The binder covers a largely hydrophobic surface of its target, a DUF3846 domain-containing protein from Streptomycetaceae. Helical stretches rich in leucine and valine form much of this patch, with a strand beside them and charged residues around the rim. The binder is a nanobody (VHH) of 122 residues. All structures and effects described here are predictions from a model, and none has been checked by experiment.

Target sequence: MTITPSALLITPEADVVPVDLPVGSGDRLTVMYAVIRCRSVDVVALTDRLDMWLDDEGLYTQPVNLVATALARRFGRTYQAYHGPVLLTGGADEEGETVPLSKDKVLALLASLMDL

Starting binder sequence: QVQLVESGGGLVQAGGSLRLSCAASGSAFGFFLVGWYRQAPGKQRELVAVITRNGATFYADSVEGRSTISSDNAKNTVYLQLSSLKPEDTAVYYCNAFLVSPGRPGSFEIYWGQGTQVTVSS

Residues are numbered sequentially along each chain, without an antibody numbering scheme. At the start, the binder's L33, L47, V50 and F58 lie against the target helix running from K103 to M114. Binder F32 and R53 meet the strand around target D15, and binder F108 reaches the helical L66 and V67. Every replacement is made in the binder, on the best design so far, and the mutant is compared with that design.

Q: Is G106A predicted to leave binding intact?

A: No, it impairs predicted binding. This CDR3 position only grazes target L66, whether it holds glycine or alanine, so the contacts do not explain the loss. The loop may need a backbone shape that glycine adopts more easily. G106 stays.

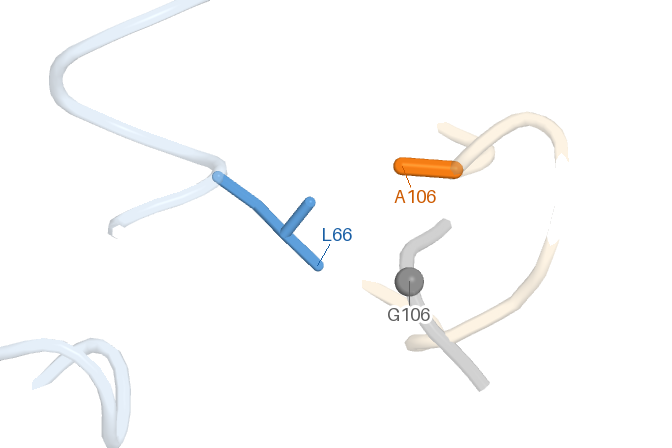
G106A beside target L66, with the old side chain in gray, the new one in orange and target residues in blue. These views use one predicted model apiece and draw its polar contacts as dashes; the text goes by what most predictions agree on, which may be fewer bonds.

Q: Does F32Y strengthen the modelled binding to the target?

A: Yes, it strengthens binding in the model. The tyrosine in CDR1 rests against target A14 and D15, as the phenylalanine does. Elsewhere, binder F58 gains target P18, while binder L47 loses target A111. The added hydroxyl may suit this partly polar edge, although it shows no hydrogen bond to the target. F32Y is carried forward.

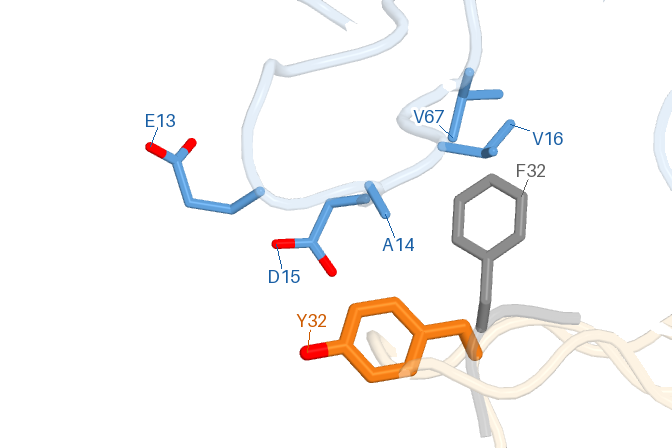
F32Y with target E13, A14, D15, V16 and V67.

Q: Can the V34L mutant be expected to out-bind the best design so far?

A: No, the prediction is a tie. Valine and leucine at this CDR1 position both merely brush target M114, so the extra carbon adds no useful contact. V34 stays.

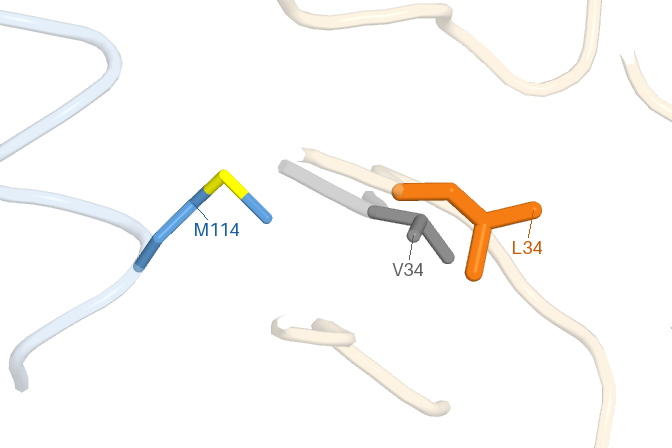
V34L next to target M114.

Q: Does Y32P leave predicted binding intact?

A: Yes, and the model shows an improvement. Proline keeps the contact with target A14 but gives up D15. Binder R53 gains a hydrogen bond to the backbone of target E13, and binder F58 reaches target L8. In CDR3, N96 loses a hydrogen bond to the target's M114 backbone, while F98 and I110 lose target V67 and M114, respectively.

An aromatic ring is evidently unnecessary here. Proline may stiffen CDR1 or leave R53 more room to settle against the target. Y32P is carried forward.

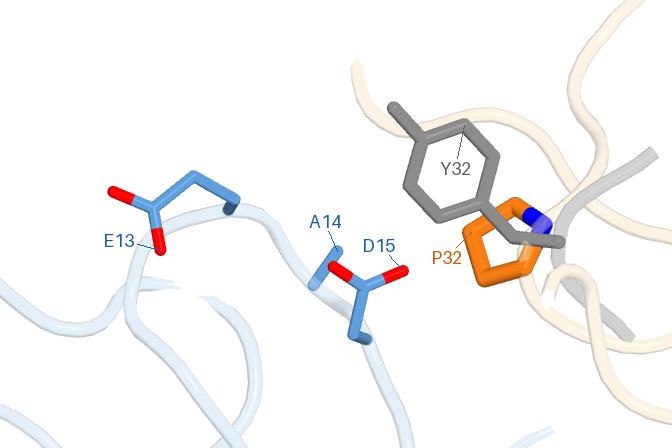
Y32P with target E13, A14 and D15.

Q: Is P105F predicted to strengthen binding?

A: No, computed binding stays about the same. The CDR3 proline skims target L66, and the phenylalanine finds no lasting partner on the target. A large hydrophobic group probably offers little unless it has a surface to lie against. P105 stays.

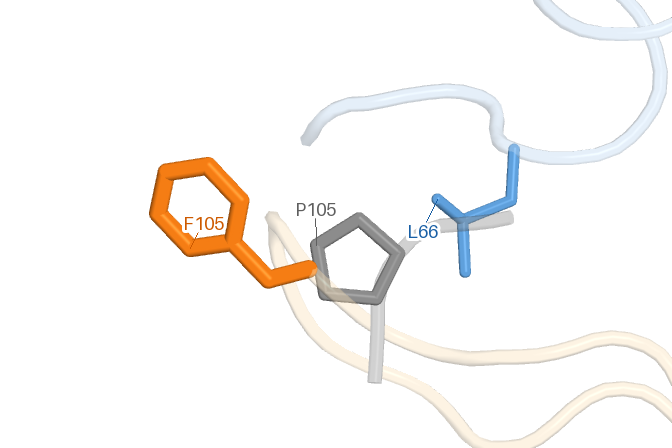
P105F near target L66.

Q: Can the R53K mutant out-bind the best design so far in the model?

A: No, it is predicted to fall short. Arginine in CDR2 forms both a salt bridge with target D15 and a hydrogen bond to the backbone of target E13. Lysine keeps only the salt bridge. Positive charge alone seems insufficient, perhaps because arginine's broad guanidinium group can serve both partners at once. R53 stays.

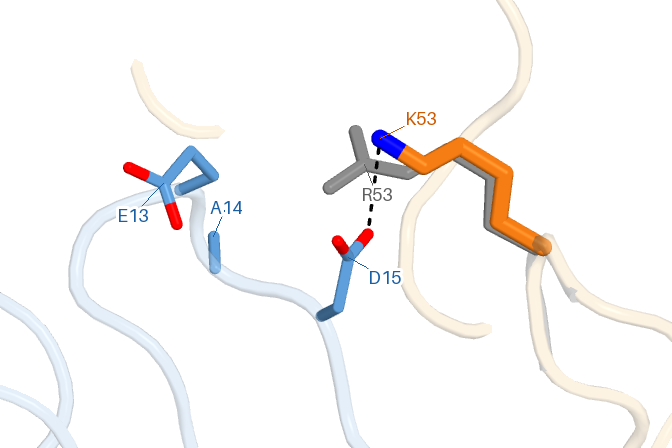
R53K with target E13, A14 and D15.

Q: Is R53W expected to leave binding intact?

A: No, it severely impairs predicted binding. Tryptophan lies against target D15 and hydrogen-bonds to it, but the salt bridge and the bond to the E13 backbone disappear. Binder F58 also loses target L8. The CDR3 contacts lost with Y32P return, yet they do not compensate. A bulky neutral ring appears poorly suited to this acidic spot, and R53 stays.

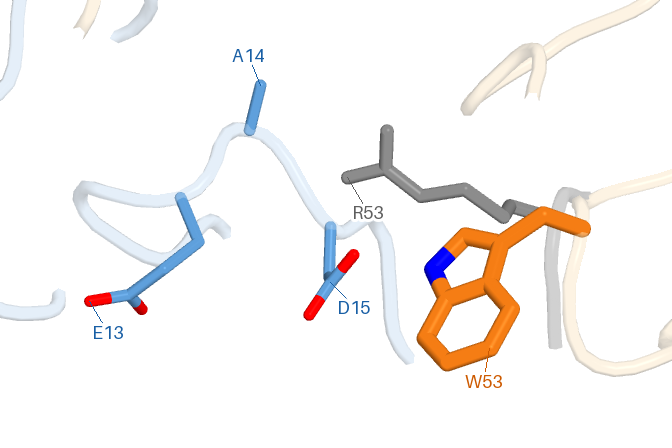
R53W with target E13, A14 and D15.

Q: Does F58E strengthen computed binding to the target?

A: No, predicted binding gets much weaker. The CDR2 phenylalanine spans target P5, L8, P18, V106 and L110. Glutamate touches V106, L107 and L110 on the helix but misses the rest. Binder L33 loses target V16 and binder R53 loses its bond to E13, although binder I110 gains target M114. The likely cost is trading a broad nonpolar ring for a charge in hydrophobic surroundings. F58 stays.

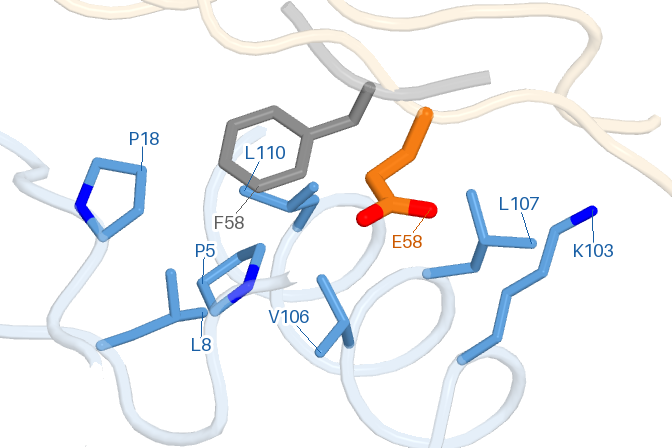
F58E with target P5, L8, P18, K103, V106, L107 and L110.

Q: Is the F108I mutant predicted to out-bind the best design so far?

A: Yes, in the model it can. Isoleucine in CDR3 keeps target L66, V67 and L116 and lets go of A70. Binder V100 now meets target A14, while binder F58 loses target L8. A compact, branched side chain may fit this aliphatic patch better than a flat ring and let the loop settle differently. F108I is carried forward.

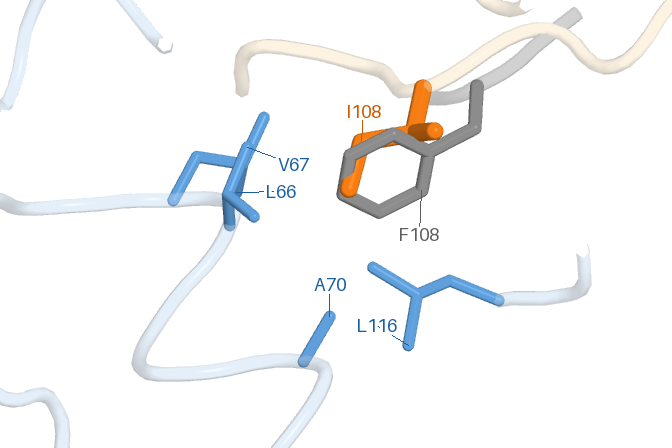
F108I with target L66, V67, A70 and L116.

Q: Does L33F leave modelled binding intact?

A: No, the predicted loss is large. The CDR1 leucine sits between the target's strand and helix, touching V16, L110, L113 and M114. Phenylalanine retains only V16 and L113. In CDR3, F98 gains target V67 and V100 gains target L66, while I108 loses target L116. Both side chains are hydrophobic, so shape is the probable problem, with the rigid ring unable to nestle against the helix. L33 stays.

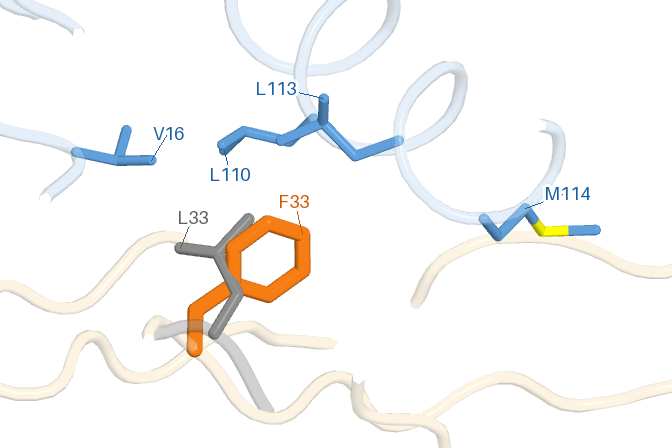
L33F with target V16, L110, L113 and M114.

Q: Is F58Y expected to strengthen binding?

A: No, binding gets weaker in the model. Tyrosine holds on to target P5, V106 and L110 but loses P18, and binder I108 loses target L66. The hydroxyl may crowd the site or be costly to bury. Together with the larger loss from glutamate, this suggests that the position prefers a wholly nonpolar side chain. F58 stays.

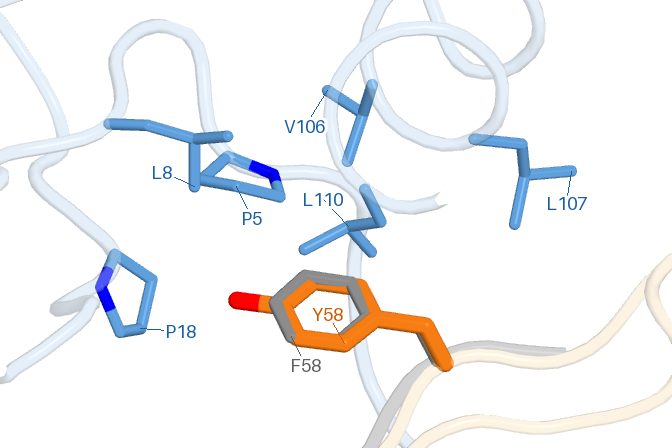
F58Y with target P5, L8, P18, V106, L107 and L110.

Q: Can the L33M mutant be expected to out-bind the best design so far?

A: No, they tie in the prediction. Methionine preserves leucine's contacts with target V16, L110, L113 and M114. Nearby changes go both ways: binder F58 and V100 gain target L8 and L66, while binder F98 and I108 lose target L113 and L66. A flexible chain seems able to follow a groove that phenylalanine fits poorly. With no clear gain, L33 stays.

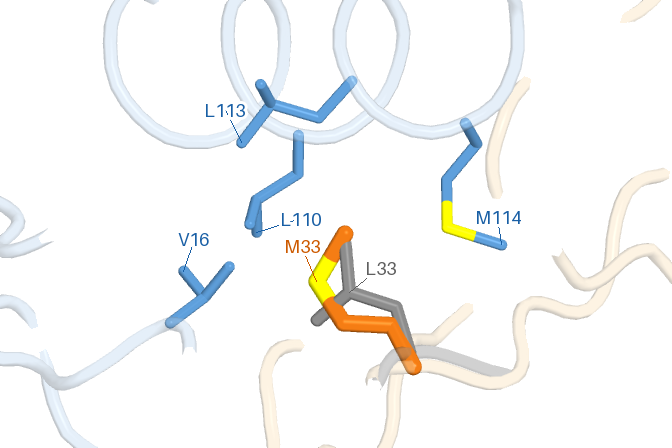
L33M with target V16, L110, L113 and M114.

Q: Is R53G predicted to leave binding intact?

A: No, it impairs computed binding. Without a side chain, the position loses both the salt bridge to target D15 and the hydrogen bond to the E13 backbone. Binder L47 and I110 also lose target L107 and D115. Glycine does less harm than tryptophan did in the earlier design, which suggests that misplaced bulk adds to the cost of losing arginine. R53 stays.

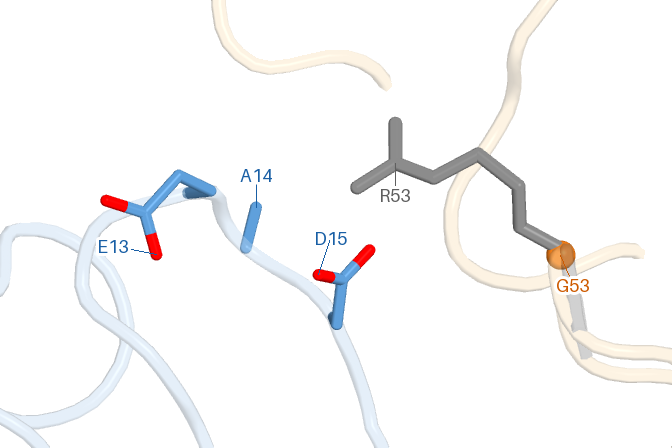
R53G with target E13, A14 and D15.

Q: Does V100I strengthen predicted binding to the target?

A: No, modelled binding is about the same. Both branched side chains rest on target A14 from CDR3, and binder I108 loses target L66 in the mutant. The added carbon finds no new partner, so V100 stays.

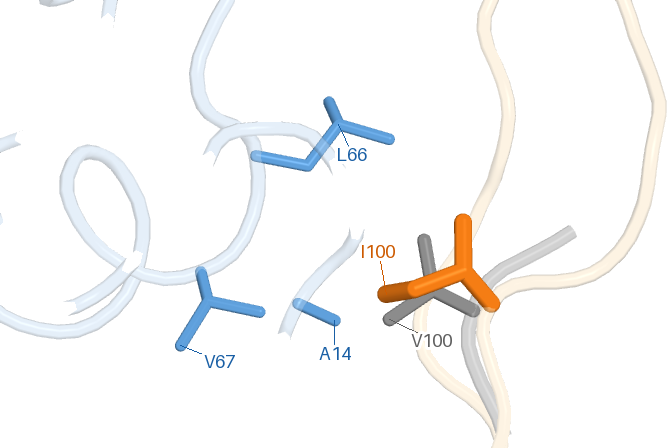
V100I with target A14, L66 and V67.

Q: Can the I110L mutant out-bind the best design so far in the model?

A: No, a tie is predicted. Either isomer at this CDR3 position leans on D115, near the end of the target chain. Binder V100 gains target L66, while binder L47 loses target L107. Branching seems to matter little at this edge of the interface. I110 stays.

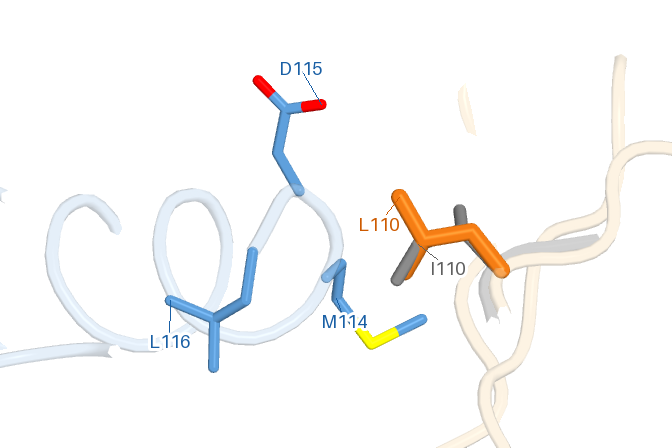
I110L with target M114, D115 and L116.

Q: Is F98I expected to leave binding intact?

A: Yes, predicted binding is essentially untouched. The CDR3 phenylalanine contacts target L113 and M114, whereas isoleucine keeps only M114, and binder I108 loses target L116. A smaller hydrophobic side chain appears sufficient here, but it brings no advantage. F98 stays.

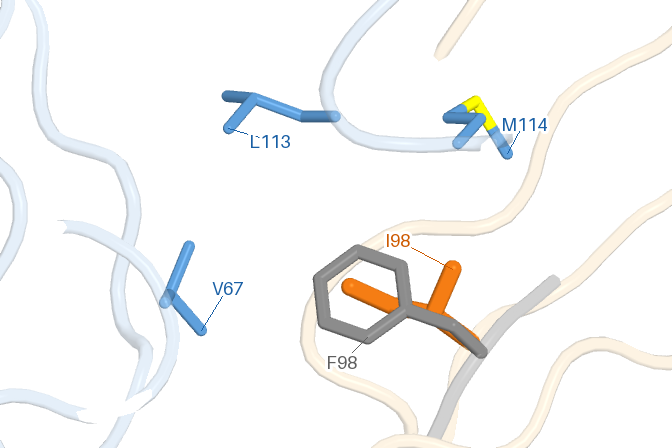
F98I with target V67, L113 and M114.

Q: Does F98W strengthen binding in the model?

A: No, predicted binding gets weaker. Tryptophan keeps target M114 and reaches A14 and V67, but it loses L113, and binder I108 loses target L116. Both losses also occur with the tolerated isoleucine, so they do not explain the result alone. The larger ring system may simply fit awkwardly, despite its wider reach. F98 stays.

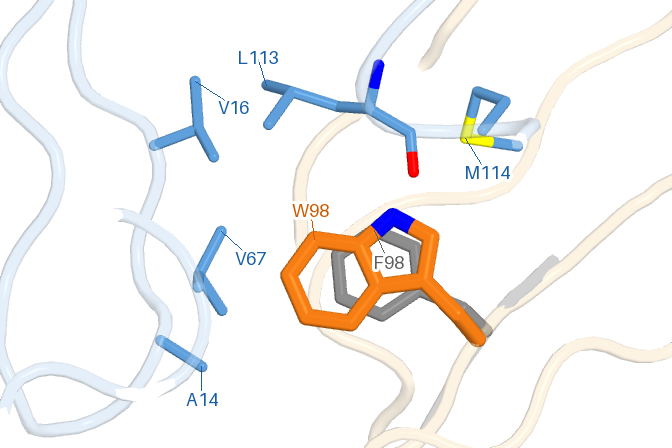
F98W with target A14, V16, V67, L113 and M114.

Q: Is the F98Y mutant predicted to out-bind the best design so far?

A: No, the model has them level. Tyrosine keeps target L113, loses M114 and adds a hydrogen bond to the backbone of target A14. Binder F58 and V100 gain target L8 and L66, but binder I108 loses target L66 and L116, and binder I110 loses target D115. The gains and losses plausibly cancel. F98 stays.

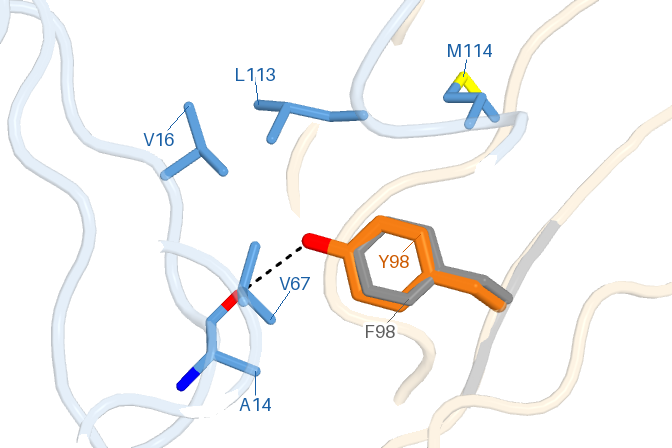
F98Y with target A14, V16, V67, L113 and M114.

Q: Does A97G leave computed binding intact?

A: Yes, it is predicted to be essentially unchanged. The CDR3 alanine has only a glancing contact with target M114, and glycine has none that persists. Binder F98 and I110 gain target V67 and M114, while binder V100 loses target A14 and binder I108 loses target L66 and L116. The loop seems to redistribute its contacts at little net cost. A97 stays.

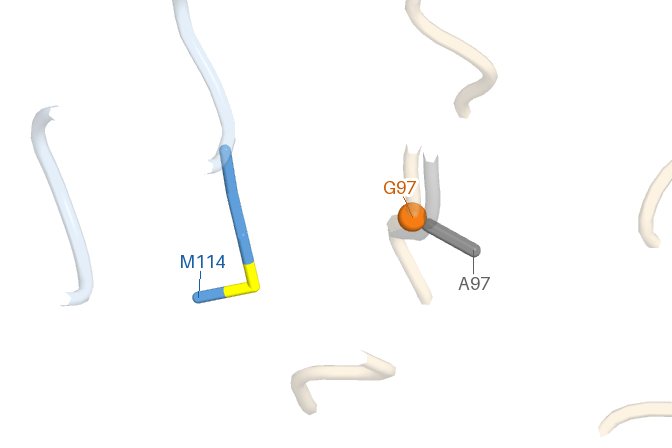
A97G near target M114.

The best design overall carries P32, reached by way of tyrosine, and I108. It is predicted to bind far better than the starting nanobody, and its interface is modelled with confidence.

Final binder sequence: QVQLVESGGGLVQAGGSLRLSCAASGSAFGFPLVGWYRQAPGKQRELVAVITRNGATFYADSVEGRSTISSDNAKNTVYLQLSSLKPEDTAVYYCNAFLVSPGRPGSIEIYWGQGTQVTVSS

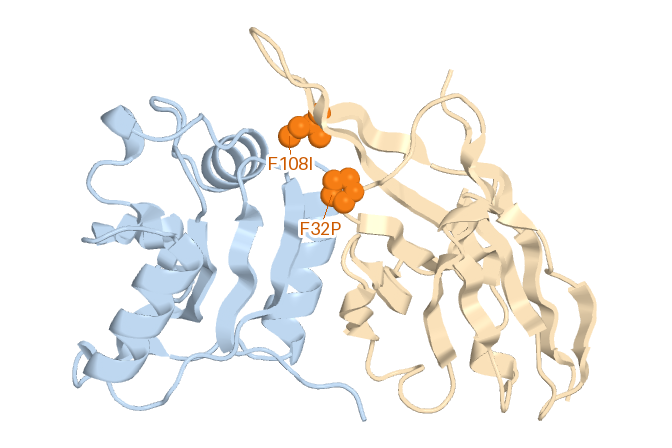
The final complex, with the target in pale blue, the binder in pale orange and the side chains that differ from the start as orange spheres.

The predictions favor a binder that covers this target's hydrophobic surface with closely fitting side chains and meets its acidic edge with arginine. Binder position 33 needs leucine or methionine against target V16, L110, L113 and M114. Position 58 does best with phenylalanine across target P5, P18, V106 and L110. At position 53, arginine outperforms each alternative tried, probably by engaging both target D15 and the E13 backbone.

The predicted gains come from smaller side chains: proline at binder position 32 beside target A14, and isoleucine at 108 against target L66, V67 and L116. Position 98 accepts phenylalanine, isoleucine or tyrosine, and the replacements tried at 34, 97, 100, 105 and 110 make little difference. Binder D61 and E64 form salt bridges with target K103 in both the starting and final designs, but their contribution is untested.

The predictions argue against phenylalanine at binder position 33, tryptophan at 53 or 98, a negative charge or hydroxyl at 58, and alanine in place of G106. On this surface, they favor shape and well-placed polar groups over added bulk.